An arginine in a loop of the target, a DUF7793 domain-containing protein from Flavobacteriales, meets the backbone of an antibody Fv's third heavy-chain loop. The site around it draws on helices, strands and loops, including residues near both ends of the target chain.

The target sequence is: MQKNAYLENDFCEYWIDEYGVVHEIFKSTFRHLDLPVAKQIVADRLKVSAGVARPLYVELGKATKMDRAANRYLSTGPAMECLTATGILVRDQIEKLGANLYTGFFQPSVPTKFFTDKEKAMTWLRNYTQDALN

The starting Fv is: VH: QVQLLQSGAELVRPGSSVKISCKASGYTFTGHRMHWVKQRPGQGLEWIGQINPKNGKTHYNGNFRDKATLTADKSSSTAYMHLSSLTSEDSAVYFCARFSAALNAFDYWGQGTLVTVSA VL: DIQMTQSPASLSVSVGETVTITCRASENIKYSVIWYQQKQGKSPQLLVYAASNLADGVPSRFSGSGSGTQYSLKINSLQSEDFGSYYCQHYNPKSSTFGAGTKLEIK

Predicted complex (target, then binder):
Amino acid sequence: MQKNAYLENDFCEYWIDEYGVVHEIFKSTFRHLDLPVAKQIVADRLKVSAGVARPLYVELGKATKMDRAANRYLSTGPAMECLTATGILVRDQIEKLGANLYTGFFQPSVPTKFFTDKEKAMTWLRNYTQDALN
Amino acid sequence: QVQLLQSGAELVRPGSSVKISCKASGYTFTGHRMHWVKQRPGQGLEWIGQINPKNGKTHYNGNFRDKATLTADKSSSTAYMHLSSLTSEDSAVYFCARFSAALNAFDYWGQGTLVTVSA
Amino acid sequence: DIQMTQSPASLSVSVGETVTITCRASENIKYSVIWYQQKQGKSPQLLVYAASNLADGVPSRFSGSGSGTQYSLKINSLQSEDFGSYYCQHYNPKSSTFGAGTKLEIK
């Protein structure tokens, strides 16, 4: 799979795949998502997207803590720029159930869904590419 | 290897028409929009329009709406541009270019087709 | 429509020099800038996409930068094969706008 527009910071790797989906992959050492980290993650994603609204695929890795301020930031208007949908890979069905309940509380402005299967996440996200929507 | 091979040079009279072909190989033809670009001698690049080969949908630069017609043939992996009512202003090199949604850019170009309109 | 004002229109330089070509957009285009190289008598070739990403096979002496309305293409240590014309572009699905071009000539 080609990795276009590759960018890496201390927390994540980003690229755009051949279908135009943005991948945001947290490093295996990442543990805690606080507000400064959330702002950096969004800023780098926006640079990778370069003004094009795209679906986002996220792997959170082994993150064990997300501050309330960080989660609120990631669910708000500025953090949702250049997104058409977000698909988040989680480790198992229990974690998926908990994550779905959490997103219902903050109500992200684009379709957001949790998956335990990468292939299903990618199939769903491809419905939100510019080619699919236009 | 991705390749866009255009038809050869055309020498035509004013008022006539011409059809330029752009044969694609090395990728899935219906997976990428095809764009067309005009370049008059010694001048810059001017966007003509695009076609989605999957469904035939087109979008044109307004300056070319009554001049150019874009079509695509899935079975031969070939895009076409028809230019009508030719005048000396239409004398130029015409390029086809493949759009990459991943790059948001034209990643491969045809070699160009020279059209000369001469009385 | 977004306009792309490219400068300079031409530049006479020697091999080994560093060159900067600029493109100004009429509004904030959020890194949505593409650069092409066109050698004399050839078709354009993609150099840079999304303002700063080099296309495959493009030498590292080329770099793109900028933000907002101001973007640049830089060529460090110019080589003889780099002479030709350079174009910036802003693309959106309904229209595409090219800069007027910069011709790079041997001094």
């Amino acid at each position: 799979m080609q990795k276009n527009a590759y960018l890496e910071n201390d927390f994540c790797e980003y690229w755009i795949d051949e279908y135009g989906v943005v991948h945001e992959i947290f490093k295996s050492t990442f543990r805690h998502l606080d507000l400064p980290v959330a702002k950096q993650i969004v800023a780098d994603r926006l640079k990778v997207s370069a003004g094009v609204a795209r679906p986002l695929y996220v792997e959170l890795g082994k993150a064990t803590k997300m501050d309330r301020a960080a989660n609120r930031y990631l669910s708000t208007g500025p953090a949702m720029e250049c997104l058409t949908a977000t698909g988040i890979l989680v480790r198992d069905q229990i974690e998926k159930l908990g994550a779905n309940l959490y997103t219902g509380f903050f109500q992200p402005s684009v379709p957001t869904k949790f998956f335990t299967d990468k292939e299903k996440a990618m199939t769903w996200l491809r419905n939100y590419t510019q080619d699919a929507l236009n | 290897q991705v390749q866009l091979l255009q038809s050869g040079a055309e020498l035509v009279r004013p008022g006539s028409s011409v059809k330029i072909s752009c044969k694609a190989s090395g990728y899935t033809f219906t997976g990428h929009r095809m764009h067309w670009v005009k370049q008059r001698p010694g001048q810059g690049l001017e966007w003509i329009g695009q076609i989605n080969p999957k469904n035939g949908k087109t979008h044109y630069n307004g300056n070319f709406r009554d001049k150019a017609t874009l079509t695509a043939d899935k079975s031969s992996s070939t895009a076409y541009m028809h230019l009508s009512s030719l005048t000396s202003e239409d004398s130029a090199v015409y390029f086809c270019a493949r759009f990459s949604a991943a790059l948001n850019a034209f990643d491969y170009w045809g070699q160009g087709t020279l059209v000369t309109v001469s009385a | 429509d977004i306009q792309m004002t490219q400068s300079p229109a031409s530049l006479s330089v020697s091999v080994g020099e560093t060159v900067t070509i600029t493109c100004r957009a009429s509004e904030n285009i959020k890194y949505s800038v593409i650069w092409y190289q066109q050698k004399q008598g050839k078709s354009p070739q993609l150099l840079v996409y999304a303002a700063s990403n080099l296309a495959d096979g493009v030498p590292s002496r080329f770099s793109g930068s900028g933000s907002g309305t101001q973007y640049s293409l830089k060529i460090n240590s110019l080589q003889s094969e780099d002479f030709g014309s350079y174009y910036c572009q802003h693309y959106n699905p309904k229209s595409s706008t090219f800069g007027a071009g910069t011709k790079l000539e041997i001094k």

HC and LC mark the antibody's heavy and light chains, and numbering runs sequentially along each chain instead of following an antibody scheme. Every structure and every verdict on binding here is computed, not measured. Each round makes one or two swaps in the template, the best design so far.

## Round 1: LC N53D

LC Asn53, in CDR-L2, rests against target Ala5, and N53D turns its amide into a carboxylate. The modelled interaction gets much weaker, and the template stands. No reliable binding pose emerges. Because the two side chains are nearly the same shape, the likely cost is placing a charge, which prefers water, against a nonpolar methyl group.

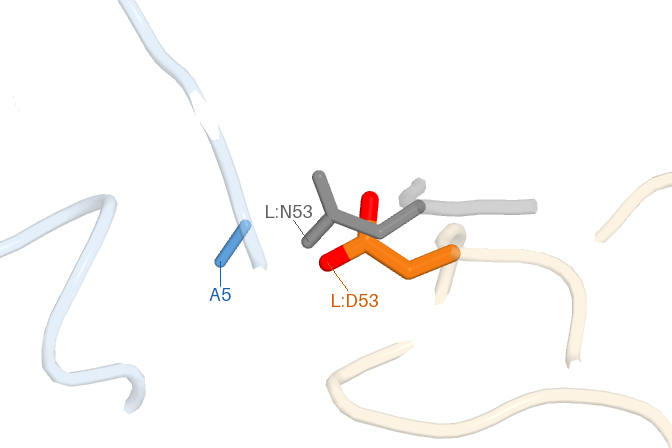
LC N53D beside target Ala5, with the old side chain in gray, the new one in orange and the target in blue. Each close-up shows one of several predicted models, with close polar atoms joined by dashes; some don't hold up in repeat predictions, and the text doesn't count them.

## Round 2: LC Y31F and S32G

In CDR-L1, Y31F removes the hydroxyl of LC Tyr31, which lies against target Lys47 and Ala50. S32G removes the side chain of LC Ser32, which only grazes target Ala50. Together they greatly weaken the modelled interaction and are dropped. The Fv cannot be placed with confidence. Phenylalanine keeps the aromatic ring, whereas glycine may loosen the loop, but this round cannot separate their effects.

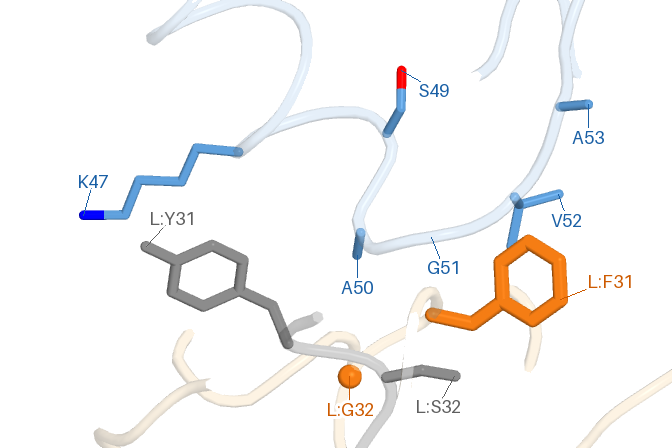
LC Y31F and S32G, laid onto the earlier design's pose, near target Lys47, Ala50, Gly51 and Val52.

## Round 3: HC A101I

HC Ala101, in CDR-H3, hydrogen-bonds through its backbone to target Arg54, and A101I gives it a larger, branched side chain. The modelled interaction gets stronger, and this variant becomes the template. HC Ile101 keeps the bond and reaches target Gln130 and Asp131, while HC Ala102 gains its own backbone bond to target Arg54. The added bulk probably fills spare room and steadies the loop against the arginine.

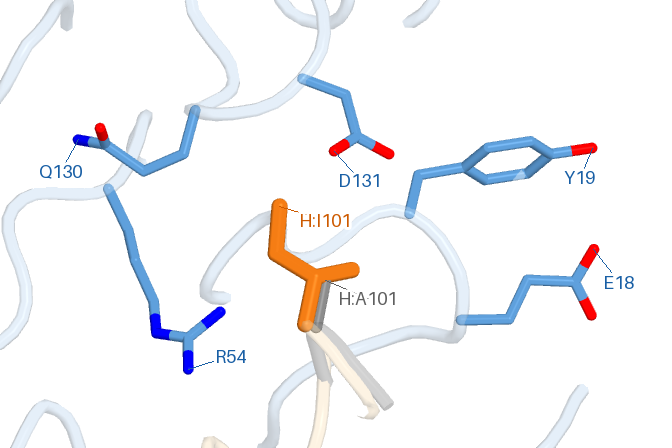
HC A101I among target Glu18, Tyr19, Arg54, Gln130 and Asp131.

## Round 4: LC A50Y and S52N

Both swaps enlarge CDR-L2 residues with marginal contacts: LC Ala50 brushes target Ala50, and LC Ser52 brushes target Lys47. The result is a far weaker modelled interaction, so neither is kept. There is no dependable pose to inspect. A tyrosine ring may not fit where a methyl group sat, although the asparagine could also contribute.

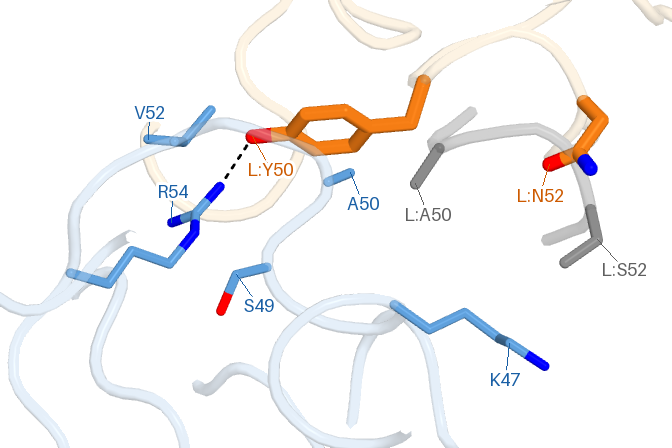
LC A50Y and S52N near target Lys47, Ala50, Val52 and Arg54.

## Round 5: HC N55T and LC Y31M

HC Asn55, in CDR-H2, has no lasting contact with the target and becomes threonine. LC Tyr31 trades its ring, set against target Lys47 and Ala50, for a flexible methionine. The modelled interaction is essentially unchanged, and the template stays. HC Thr55 also makes no steady contact. LC Met31 holds target Ala50 but lets go of Lys47, while LC Lys30 settles against target Gly51, so the loss and gain may cancel.

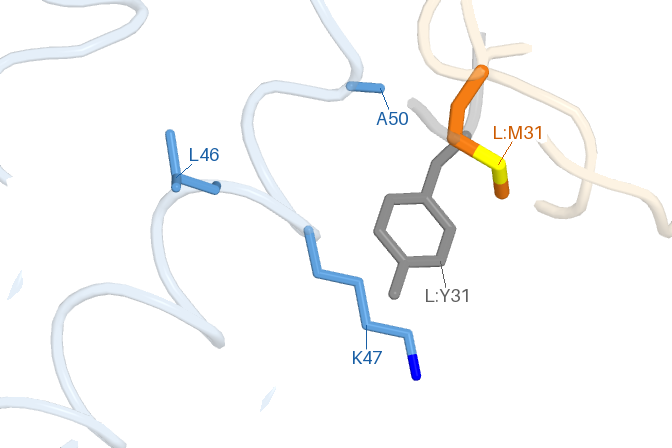
LC Y31M beside target Leu46, Lys47 and Ala50.

## Round 6: HC I101P and A102S

HC Ile101 leans on target Gln130 and Asp131, HC Ala102 leans on target Glu18, and both backbones bond to target Arg54. With proline and serine in their places, the modelled interaction gets weaker, and the pair is set aside. HC Pro101 retains the arginine bond but loses the isoleucine's packing. HC Ser102 exchanges the alanine's contacts for hydrogen bonds to target Asn4 and the backbone of target Asp17. The lost contacts, perhaps with proline's backbone constraint, appear to outweigh these bonds.

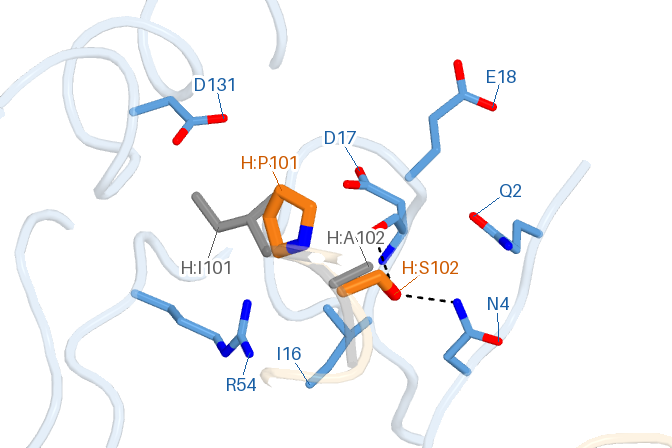
HC I101P and A102S with target Asn4, Asp17, Glu18, Arg54 and Asp131.

## Round 7: LC K30L and S32G

In the template, LC Lys30 skims target Ala50, Gly51 and Glu81, and LC Ser32 skims target Ala50. Changing them to leucine and glycine makes the modelled interaction much weaker, and the template is retained. The new residues still make only glancing contact, but others shift. LC Tyr31 moves from target Lys47 and Ala50 to Gly51 and Val52, and LC Tyr49 stops packing against target Ala5. This suggests that one or both original residues help position the light chain.

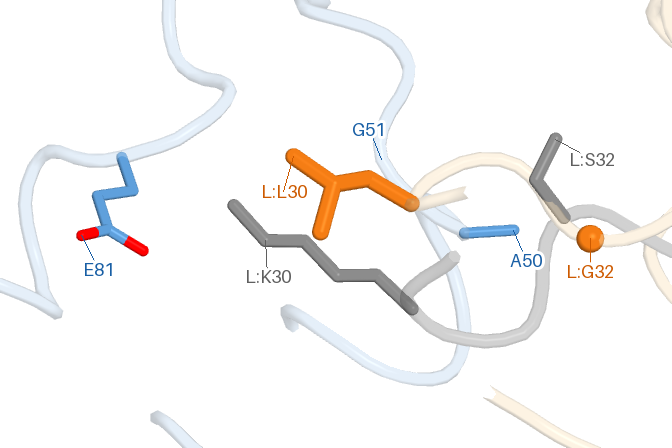
LC K30L and S32G near target Ala50, Gly51 and Glu81.

## Round 8: HC A102G and LC Y49S

A102G trims HC Ala102, which contacts target Glu18 and bonds to target Arg54. Y49S shortens LC Tyr49, a framework residue that lies against target Ala5 and hydrogen-bonds to its backbone. The modelled interaction weakens sharply, and both swaps are discarded. No trustworthy pose is found. Serine is probably too short to stand in for the tyrosine's hydroxyl, and glycine may make CDR-H3 more mobile.

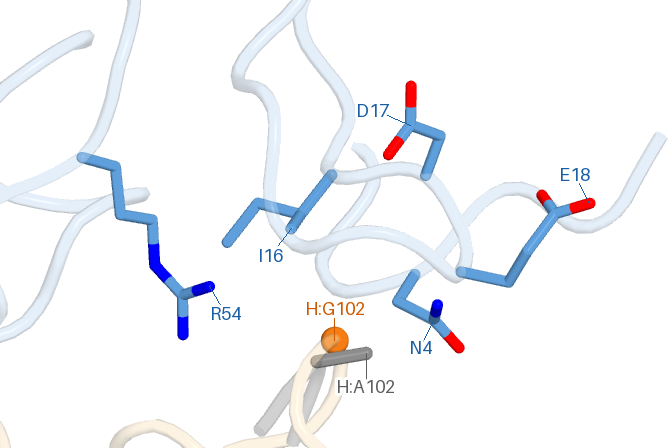
HC A102G among target Asn4, Ile16, Asp17, Glu18 and Arg54.

## Round 9: HC A102S and LC S52D

A102S adds a hydroxyl to HC Ala102, next to target Glu18 and Arg54. S52D puts a negative charge where LC Ser52 just reaches target Lys47. A stronger modelled interaction follows, and both swaps enter the template. HC Ser102 hydrogen-bonds to target Asn4 and the Asp17 backbone while staying against Glu18, though its backbone bond to target Arg54 is absent in this model. LC Asp52 forms a salt bridge with target Lys47. Either swap could supply the gain, and the contrast with round 6 suggests that serine is at least well tolerated beside HC Ile101.

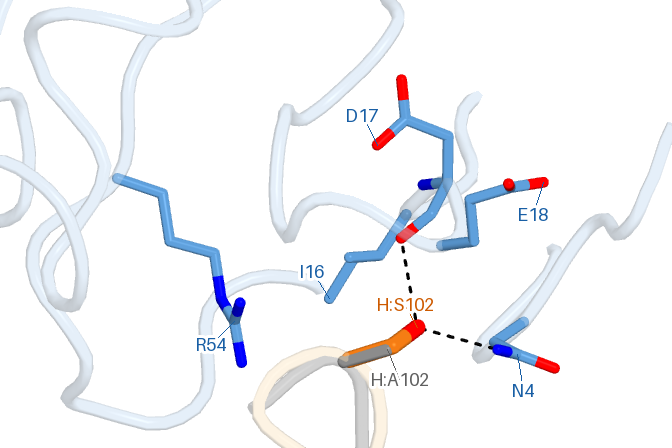
HC A102S among target Asn4, Ile16, Asp17, Glu18 and Arg54.

## Round 10: LC Y31W and P93T

Y31W widens the ring that LC Tyr31 presents to target Lys47 and Ala50. P93T replaces LC Pro93, a CDR-L3 residue without a steady target contact. The modelled interaction strengthens, and the pair is carried forward. LC Trp31 keeps both contacts and adds target Leu46, while LC Thr93 stays off the interface. The indole's broader cover of the helix is the likelier explanation, but an indirect effect of the threonine cannot be excluded.

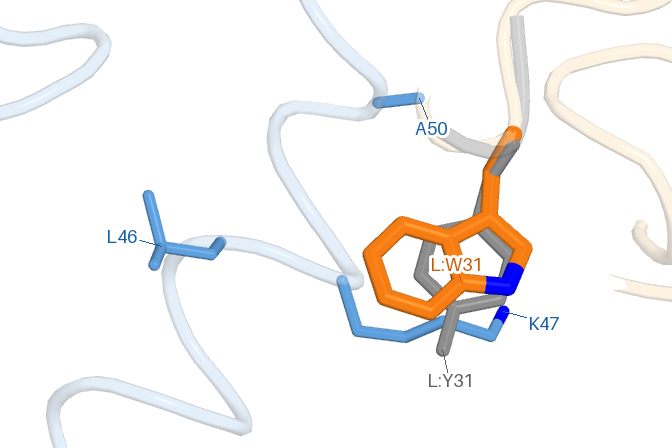
LC Y31W beside target Leu46, Lys47 and Ala50.

## Round 11: HC R33S and LC W31D

HC Arg33, in CDR-H1, forms a salt bridge with target Asp131 in the starting design but now only brushes target Gln130, Asp131 and Asn134. LC Trp31 covers target Leu46, Lys47 and Ala50. Swapping them for serine and aspartate leaves the modelled interaction weaker and the template as it was. HC Ser33 has no stable contact, and HC Ile101 loses target Gln130. LC Asp31 pairs with target Lys47 and touches Ala50, but misses Leu46. The new salt bridge apparently does not repay the combined losses.

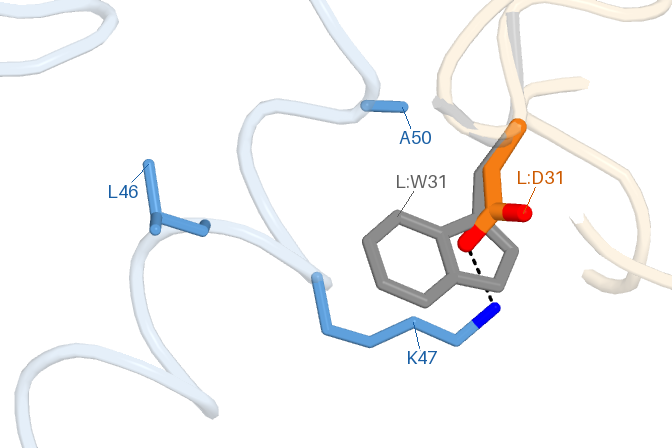
LC W31D beside target Leu46, Lys47 and Ala50.

## Round 12: HC S102H and LC Y49V

In the current template, HC Ser102 bonds to target Asn4, Asp17 and Arg54 and rests on Glu18. LC Tyr49 lies across target Asn4 and Ala5, bonding to the latter's backbone. With histidine and valine at these positions, the modelled interaction gets far weaker, and neither is adopted. HC His102 bonds to the backbones of target Ile16 and Asp17 and keeps Glu18, but loses Asn4 and Arg54. LC Val49 hardly reaches target Asn4. Both swaps loosen the hold on the target's N-terminal loop, a plausible cause of the decline.

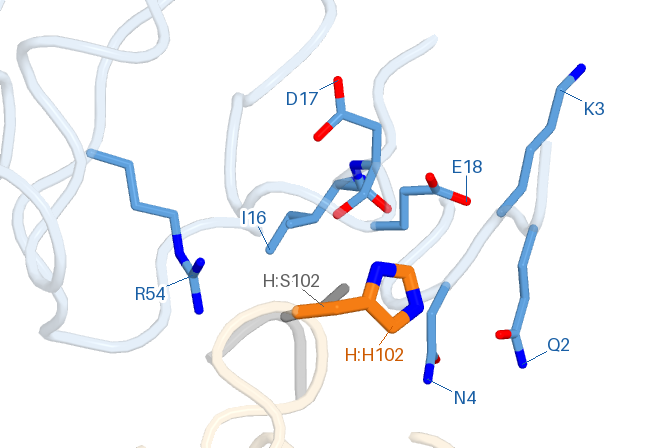
HC S102H with target Asn4, Ile16, Asp17, Glu18 and Arg54.

## Round 13: HC L103A and LC N53E

L103A shortens HC Leu103, the CDR-H3 residue lying against target Asn4, and N53E makes LC Asn53 acidic beside target Ala5. The modelled interaction is much weaker, so the template holds. The prediction settles on no clear pose. Lost leucine packing may matter, and the result also fits round 1's hint that a carboxylate is unwelcome beside target Ala5.

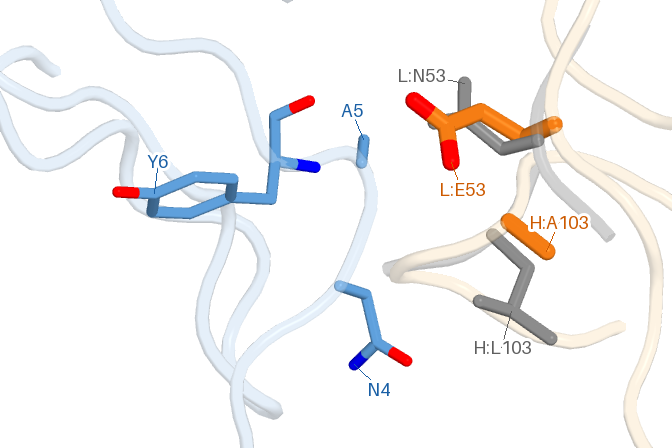
HC L103A and LC N53E near target Asn4, Ala5 and Tyr6.

## Round 14: LC S32G

LC Ser32, which only grazes target Ala50, becomes glycine with no accompanying swap. This alone weakens the modelled interaction greatly, and the serine stays. No reliable pose remains, and so faint a contact does not explain the loss. Glycine's backbone freedom may disturb the shape of CDR-L1. The swap could also account for rounds 2 and 7, leaving the effects of LC Y31F and K30L unresolved.

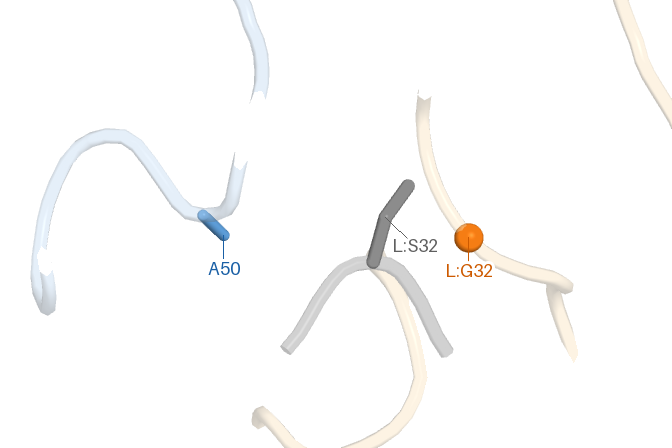
LC S32G beside target Ala50.

## The resulting design

The best design is the template from round 10, carrying HC A101I and A102S with LC Y31W, S52D and P93T. Its modelled interaction is far stronger than that of the starting Fv, and its interface is predicted with confidence.

Its sequence is: VH: QVQLLQSGAELVRPGSSVKISCKASGYTFTGHRMHWVKQRPGQGLEWIGQINPKNGKTHYNGNFRDKATLTADKSSSTAYMHLSSLTSEDSAVYFCARFSISLNAFDYWGQGTLVTVSA VL: DIQMTQSPASLSVSVGETVTITCRASENIKWSVIWYQQKQGKSPQLLVYAADNLADGVPSRFSGSGSGTQYSLKINSLQSEDFGSYYCQHYNTKSSTFGAGTKLEIK

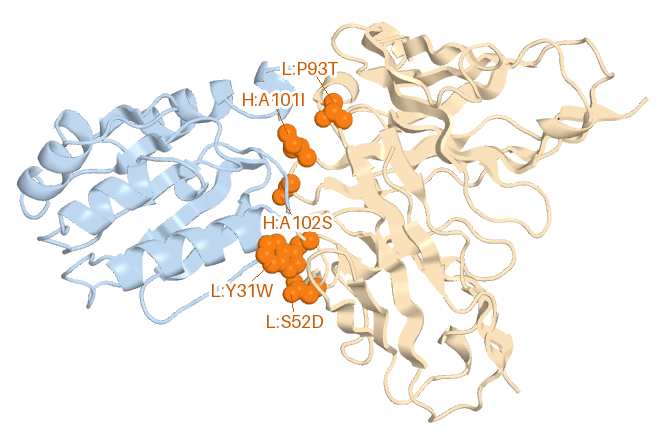
The whole final complex, with the target in pale blue, the Fv in pale orange and the side chains that differ from the start as orange spheres.

## What the predictions favor

In CDR-H3, the predictions favor a branched hydrophobic residue at HC 101 against target Gln130 and Asp131, and a small one at HC 102, where serine can bond to target Asn4 and Asp17. The backbone at both positions engages target Arg54, while HC Leu103 and Asn104 rest on target Asn4 and Val52, respectively.

On the light chain, the favored designs have a broad aromatic ring at LC 31 over target Leu46, Lys47 and Ala50, and an acid at LC 52 facing target Lys47, though each arrives with a second swap. LC Tyr49, Asn53 and Asp56 hold the target's N-terminal loop at Gln2, Asn4 and Ala5, and LC Lys30 pairs backbone to backbone with target Gly51.

The clearest things to avoid are glycine at LC 32 and aspartate at LC 53. Paired swaps also caution, less conclusively, against glutamate at LC 53, smaller residues at LC 49 or HC 103, bulk at LC 50, proline at HC 101, and glycine or histidine at HC 102.